# Reading the interface of a minibinder and a plasmid stabilization protein

The surface this binder covers is a patch of β-sheet, with neighbouring helices and loops, on a plasmid stabilization system protein from the Microgenomates group. The binder, 94 residues long, lays one of its own strands alongside a target strand. All structures and binding effects described here come from computation rather than measurement.

Target sequence: MSEIDEPIYHVFFTKTSHKQYQKLDKLTQKKVDKAILRLQESPNQPNTERLVGHPEAGYRYRIGNYRMLFDIYPDNEIYILHIWPRGKDYKK

Starting binder: LPLPPLPPNKIYFIYLEYDEEEEKVYYYIAYTDSDGRLQQLTEEQELPPGETVRAIVRELREAARRQGVPPSVRTVTPFDDEEDRRRLRRLLRR

Modelled complex:
Amino acid sequence: MSEIDEPIYHVFFTKTSHKQYQKLDKLTQKKVDKAILRLQESPNQPNTERLVGHPEAGYRYRIGNYRMLFDIYPDNEIYILHIWPRGKDYKK
Amino acid sequence: LPLPPLPPNKIYFIYLEYDEEEEKVYYYIAYTDSDGRLQQLTEEQELPPGETVRAIVRELREAARRQGVPPSVRTVTPFDDEEDRRRLRRLLRR
């Protein structure tokens, strides 16, 4: 548990990821909310996987049957890029 | 930046809007209660030049912490692509 009183990470939604969040059922939204609380403290979480060389995002966070894709920017900013079901292997 | 009294145990959203013609950023603050309903906390107002979303995030996080709740604040941007994200980040660093 971090005891640092300084701001750690600021979380942003893009237009797309916000719409994806809003379309989730309430139970899944609560799981995403918990995940975001953890990311605000540190992106280095047990559920976080670094995606080396992937064009979609630098990181992926596992949330049950969903995956939350995010990037980390300078000055402790995290942008949530997508929240979509496990195994979404195609894009429209 | 004056804030109304904050409800406890809430997740806060800072919604950003961008006026391309005037190159101005506007924001309003809302929260989602435990039932998932969005409750608007402030009217939409301009983010003055020289001010940052960070100050608003800091005040919200401090208020949540004083109430014994892990702070949860998110900023919702009006953009999807990387060019617009870089432009927004430049505007917010003023």

Each variant is built on the best design so far and compared with it. Substitutions always refer to the binder.

## The second helix and other flanking contacts

Q: The binder's Ile11 packs against the target's Asp33. Arg89, in the binder's second helix, lies on the target's Tyr73 and Tyr79 and forms a salt bridge with Glu77. What would you expect from I11R+R89H?

A: Expect much weaker binding. The model cannot place this variant reliably, so its contacts are unknown. Histidine is shorter than arginine and mostly uncharged, which may cost the salt bridge, but either substitution could be responsible.

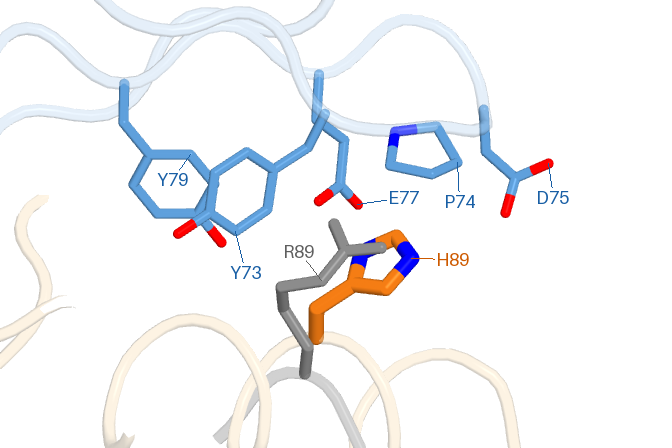
R89H beside the target's Tyr73, Glu77 and Tyr79, with the old side chain gray, the new one orange and target residues blue. The close-ups each come from a single predicted structure, whose polar contacts are dashed; the discussion ignores those that don't recur across predictions.

Q: P78R+R89S replaces the same arginine, along with a loop proline that only grazes the target's Lys15. Is this variant predicted to bind worse than the starting design?

A: Yes, far worse, and no dependable complex emerges. Serine is probably too short to reach the target's tyrosines or Glu77. Losing Arg89 is a plausible common cause for both variants, although neither isolates it.

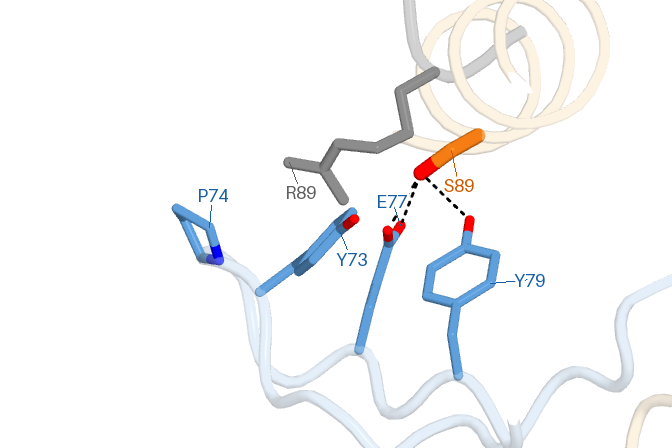
R89S with the target's Tyr73, Pro74, Glu77 and Tyr79.

Q: The binder's Phe79 makes a backbone-to-backbone hydrogen bond with the target's Lys15, while its Glu82 hardly reaches the target's Tyr73. In short, what is the expected effect of F79P+E82R?

A: It is expected to diminish binding greatly, and the binder's position becomes uncertain. Proline restricts the backbone and has no amide hydrogen to donate, so it may distort the loop. The charge reversal at position 82 could also contribute.

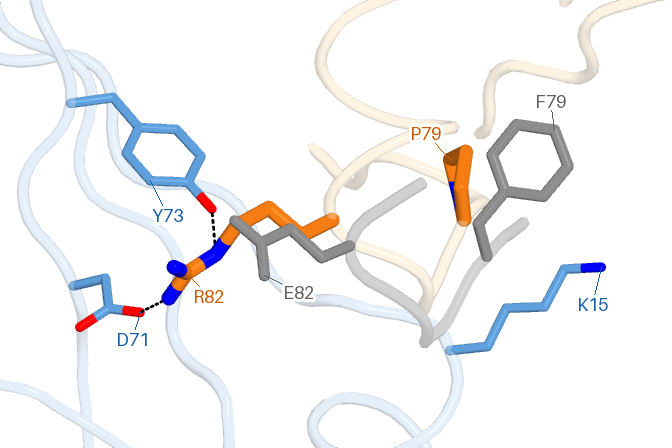
F79P+E82R near the target's Lys15, Asp71 and Tyr73.

Q: Tyr15, on the binder's first strand, both packs against the target's His18 and hydrogen-bonds to it. Does Y15R leave predicted binding unchanged?

A: No, predicted binding goes down. With no trustworthy model of the complex, we can only infer why: a flexible, charged arginine may be a poor replacement for a flat ring and a hydroxyl beside histidine.

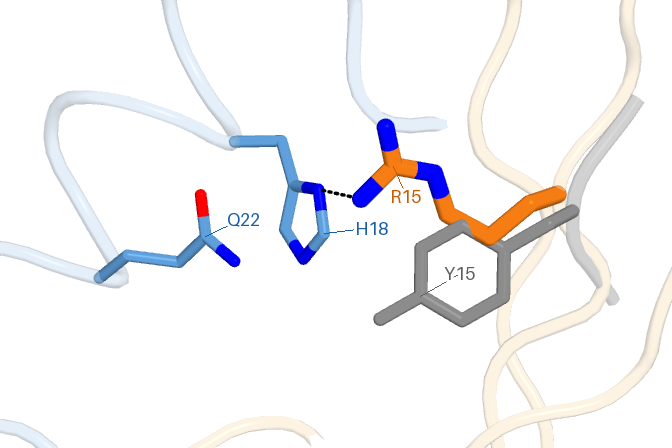
Y15R with the target's His18 and Gln22.

Q: The binder's Arg85 hydrogen-bonds to the target's Tyr73 and rests on its Tyr79. What would you expect if R85Y were applied?

A: Expect weaker binding, with no clear placement on the target. A rigid ring probably cannot copy arginine, which can bend along one tyrosine while offering a hydrogen bond to another.

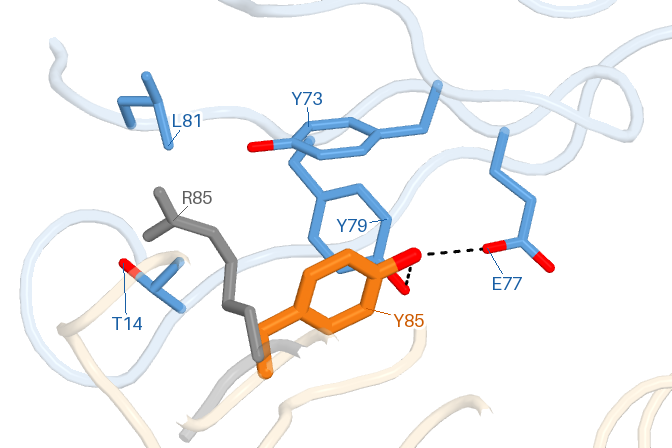
R85Y among the target's Thr14, Tyr73, Glu77, Tyr79 and Leu81.

Q: F79H changes only the binder residue whose backbone bonds to the target's Lys15. Is it predicted to bind worse than the best design so far?

A: Yes, it is predicted to be worse, and how it docks is unresolved. Histidine can make the same backbone bond as phenylalanine, so the known contact does not explain the loss.

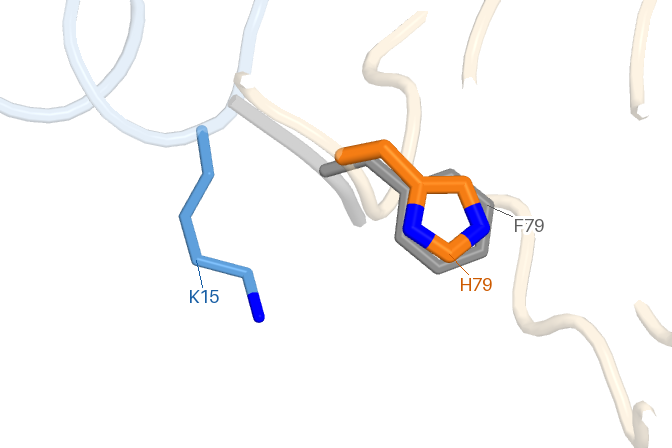
F79H beside the target's Lys15.

Q: Arg65, in the binder's first helix, forms a salt bridge with the target's Asp5. The binder's Val76 packs on the target's Phe13 and His18. Briefly, what should R65Q+V76L do to binding?

A: It is expected to diminish binding sharply, and the modelled arrangement is too uncertain to read. Glutamine gives up the charge, and leucine may crowd the strand pairing, but their effects cannot be separated. The starting design remains the best design so far.

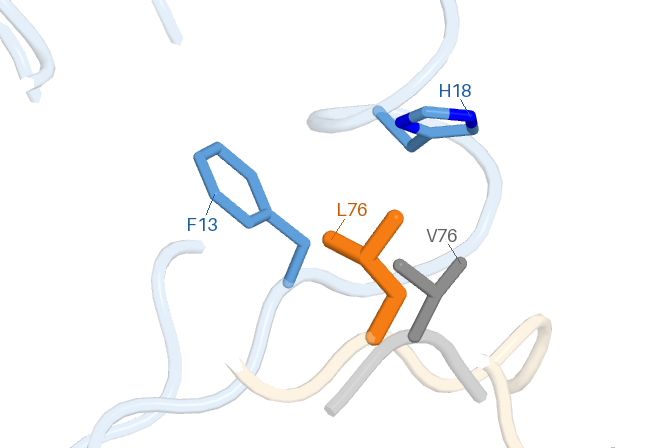
V76L against the target's Phe13 and His18.

## The paired strand and the loop that follows it

Q: The binder's Thr77 packs on the target's Phe12 and makes backbone bonds with Phe13 and Lys15. Its hydroxyl also bonds to the backbone of that Phe13. Does T77I leave predicted binding unchanged?

A: Yes, about unchanged, so threonine stays. Isoleucine keeps both backbone bonds, loses the hydroxyl bond, and packs on the target's Thr14 and Tyr79 instead of Phe12. The new packing may offset what is lost.

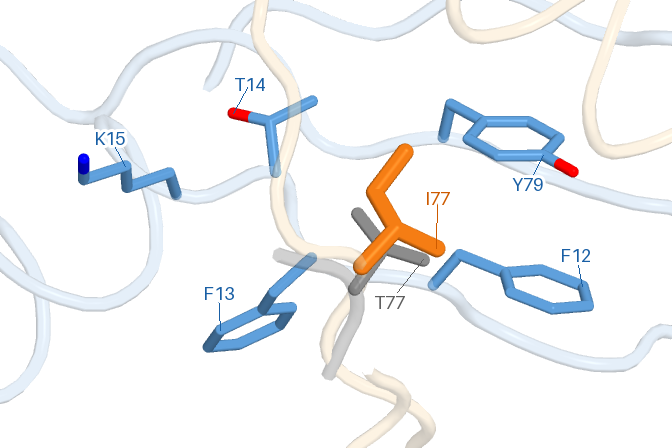
T77I with the target's Phe12, Phe13, Thr14, Lys15 and Tyr79.

Q: The binder's Arg74 lies against the target's Phe13, Asp33 and Ile36 and forms a salt bridge with Asp33. Its Phe79 has the backbone bond to the target's Lys15. What would you expect from R74Y+F79G?

A: Expect stronger binding: this becomes the best design so far. Tyr74 keeps all three packing partners and hydrogen-bonds to Asp33. A ring tipped with a hydroxyl plausibly suits this partly oily, partly acidic site, though neither substitution can be credited alone.

Gly79 only brushes the target's Thr14 and Lys15, and binder positions 77 and 79 both lose their backbone bonds to Lys15. Elsewhere, the binder's Ile11 gains packing on the target's Tyr21, its Thr32 bonds to the target's Gln22, and its Arg54 trades a bond to the target backbone at Asp75 for one at Pro7.

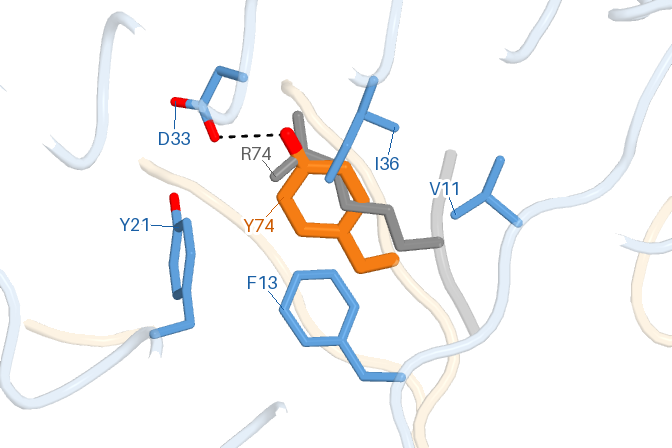
R74Y with the target's Val11, Phe13, Tyr21, Asp33 and Ile36.

Q: In this new design, the binder's Thr75 hydrogen-bonds to the target's His10, packs on Phe12 and pairs with the backbone of Phe13. Is T75A predicted to bind worse?

A: No, it is predicted to be about equivalent, and it is not kept. Alanine loses the His10 bond but retains the other two contacts. The binder's Leu16 and Val53 now pack on the target's Phe12, and the two chains' Phe13 residues meet, while the binder's Thr32 loses its bond to Gln22. A smaller side chain may allow closer packing that compensates for the missing hydroxyl.

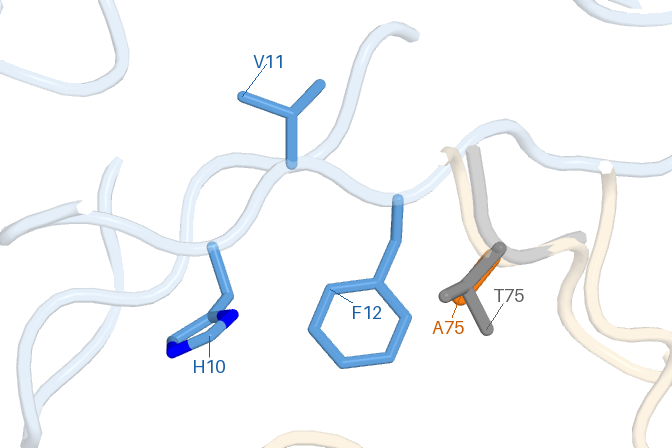
T75A beside the target's His10, Val11 and Phe12.

Q: Start again from Thr75, with its contacts to the target's His10, Phe12 and Phe13. What is the expected effect of T75S?

A: It is expected to enhance binding, and it is carried forward. Ser75 keeps those contacts, adds packing on His10 and makes a backbone bond with the target's Val11. The binder's Phe13, Leu16 and Arg61 gain packing on the target's Phe13, Phe12 and Pro7, respectively, while its Ile11 slips off Tyr21. Serine seems to combine the small size of alanine with the hydroxyl of threonine.

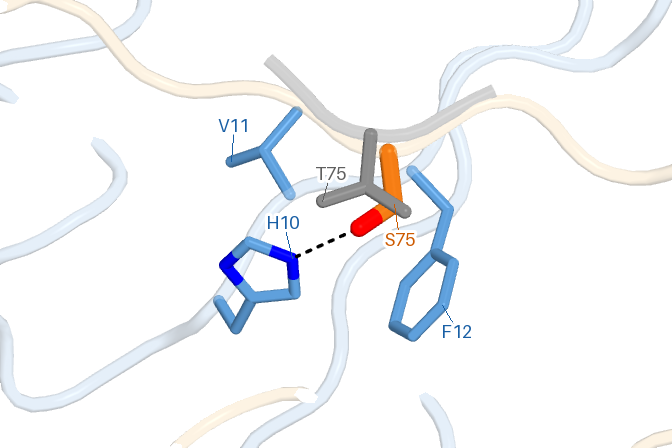
T75S beside the target's His10, Val11 and Phe12.

Q: The binder's Arg65 now packs on the target's Ile4. Its Asp80 hydrogen-bonds to the side chains of the target's Thr14 and Thr16 and to the backbone of Lys15 and Thr16, packing on those last two as well. Does R65G+D80Y leave predicted binding unchanged?

A: No, predicted binding falls steeply. Gly65 and Tyr80 scarcely touch the target. The binder's Thr77 also loses its hydroxyl bond to the target's Phe13, and its Arg89 comes off Tyr79. A compact carboxylate can accept several hydrogen bonds at once, as a bulky tyrosine cannot. That is a likely cause, but glycine may also destabilize the helix.

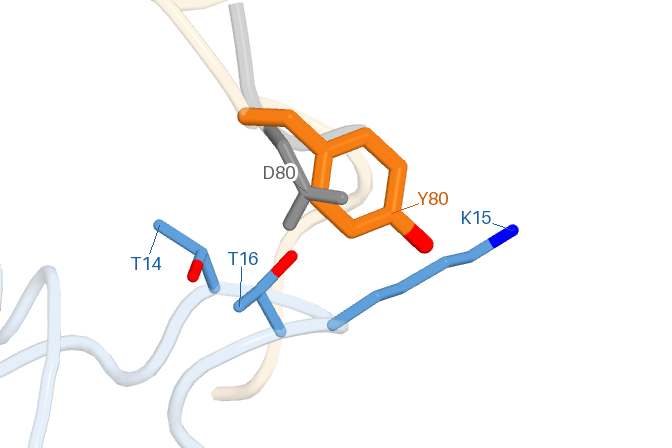
D80Y with the target's Thr14, Lys15 and Thr16.

## Positions around the rim

Q: The binder's Ile11 now makes only glancing contact with the target's Tyr21 and Asp33. What would you expect from I11V?

A: Expect stronger binding, making this the best design so far. Valine touches the same residues just as lightly. Meanwhile, the binder's Thr77 loses its hydroxyl bond to the target's Phe13, and its Arg85 stops packing on the target's Tyr73. These contacts do not account for the gain.

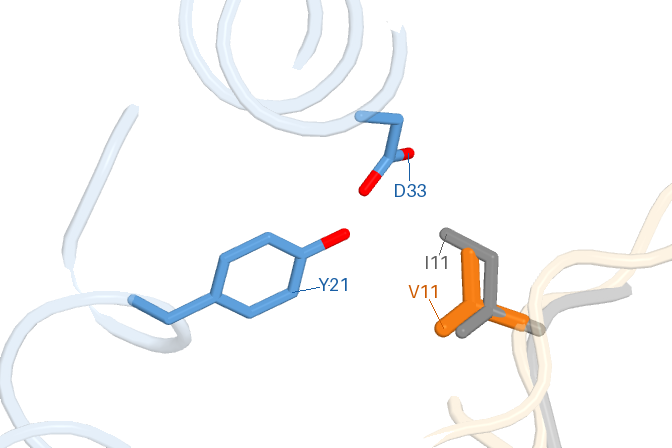
I11V near the target's Tyr21 and Asp33.

Q: V11A+E82L alters two binder residues that hardly touch the target, Val11 near its Tyr21 and Asp33, and Glu82 near its Tyr73. Is this variant predicted to bind worse?

A: Yes, it is predicted to be far worse. Ala11 remains marginal, while Leu82 gains packing on Tyr73 and the binder's Val57 gains it on the target's His10. Added contacts leave the loss unexplained. Alanine may support the binder's strand less well than valine, but the two substitutions are not tested separately.

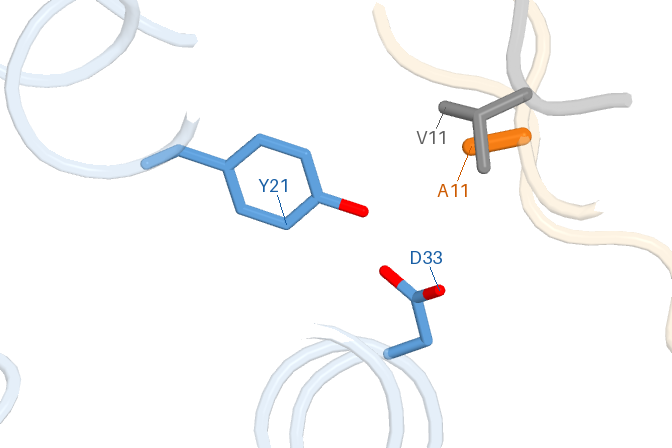
V11A near the target's Tyr21 and Asp33.

Q: The binder's Glu62 sits close to the target's Asp5, bringing two negative charges together. Put briefly, what is the expected effect of E62I?

A: It is expected to have little effect, so glutamate stays. Ile62 just grazes the target's Ile4, and the binder's Arg54 regains its bond to the backbone of the target's Asp75. The repulsion may be mild to begin with, perhaps because water screens it.

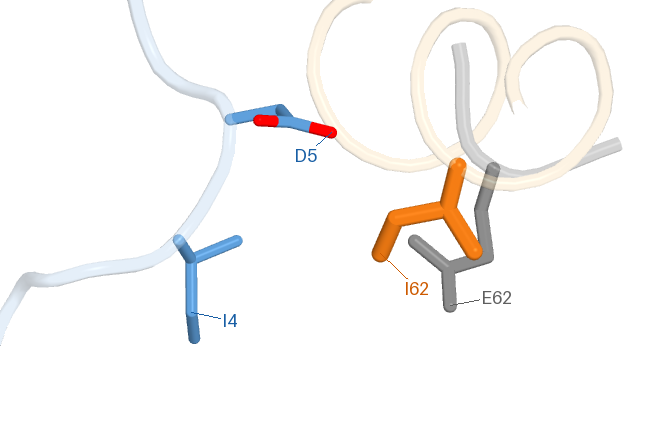
E62I near the target's Ile4 and Asp5.

Q: The binder's Thr77 now packs on the target's Phe12 and Tyr79 and shares a backbone bond with Phe13. Does T77L leave predicted binding unchanged?

A: Yes, essentially, and it is not adopted. Leucine keeps those contacts and adds packing on the target's Thr14. As with isoleucine, the backbone bond to Phe13 survives, which suggests it matters more than the choice among these side chains.

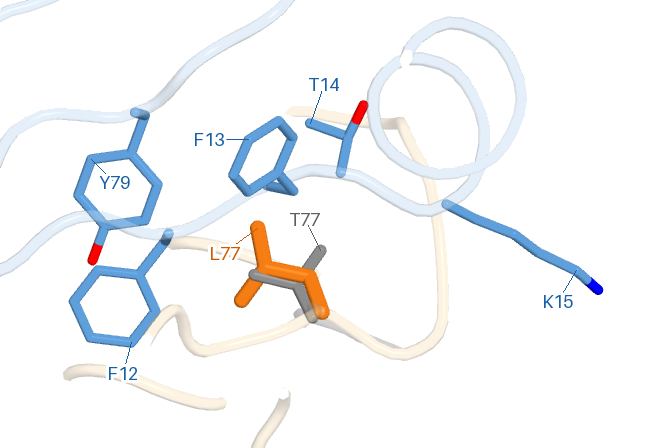
T77L with the target's Phe12, Phe13, Thr14, Lys15 and Tyr79.

## The whole interface

The best design overall carries I11V+R74Y+T75S+F79G. It is predicted to bind far better than the starting design, and its interface is modelled with confidence.

Final binder: LPLPPLPPNKVYFIYLEYDEEEEKVYYYIAYTDSDGRLQQLTEEQELPPGETVRAIVRELREAARRQGVPPSVYSVTPGDDEEDRRRLRRLLRR

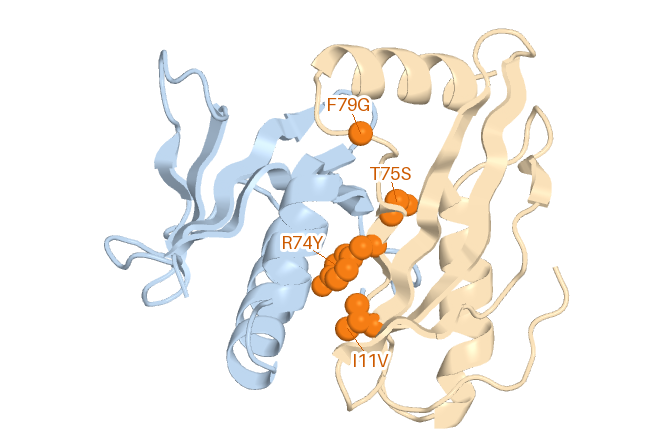
The final complex, with the target pale blue, the binder pale orange and side chains that differ from the start shown as orange spheres.

What does this target want? The predictions favor a binder strand paired with the backbone of the target's Val11 and Phe13. Along it, they favor a small hydroxyl-bearing residue at binder position 75, facing the target's His10, and tyrosine at 74, between the target's hydrophobic residues and Asp33, though that tyrosine is tested only together with Gly79. Position 77 tolerates threonine, isoleucine or leucine, and valine is preferred to isoleucine at 11.

Around this core, the favored design keeps the binder's aromatic Phe13 and Tyr15 against the target's His18, and Asp80 bonded to the target's Thr14 to Thr16 segment. Binder arginines at 85 and 89 lie on the target's tyrosines, while those at 54, 58, 89 and 93 pair with acidic target residues.

The predictions argue against Y15R, R85Y and F79H individually. On the weaker evidence of paired substitutions, they also discourage replacing Arg65, Asp80 or Arg89, putting proline at 79, or assuming that extra hydrophobic contact will help.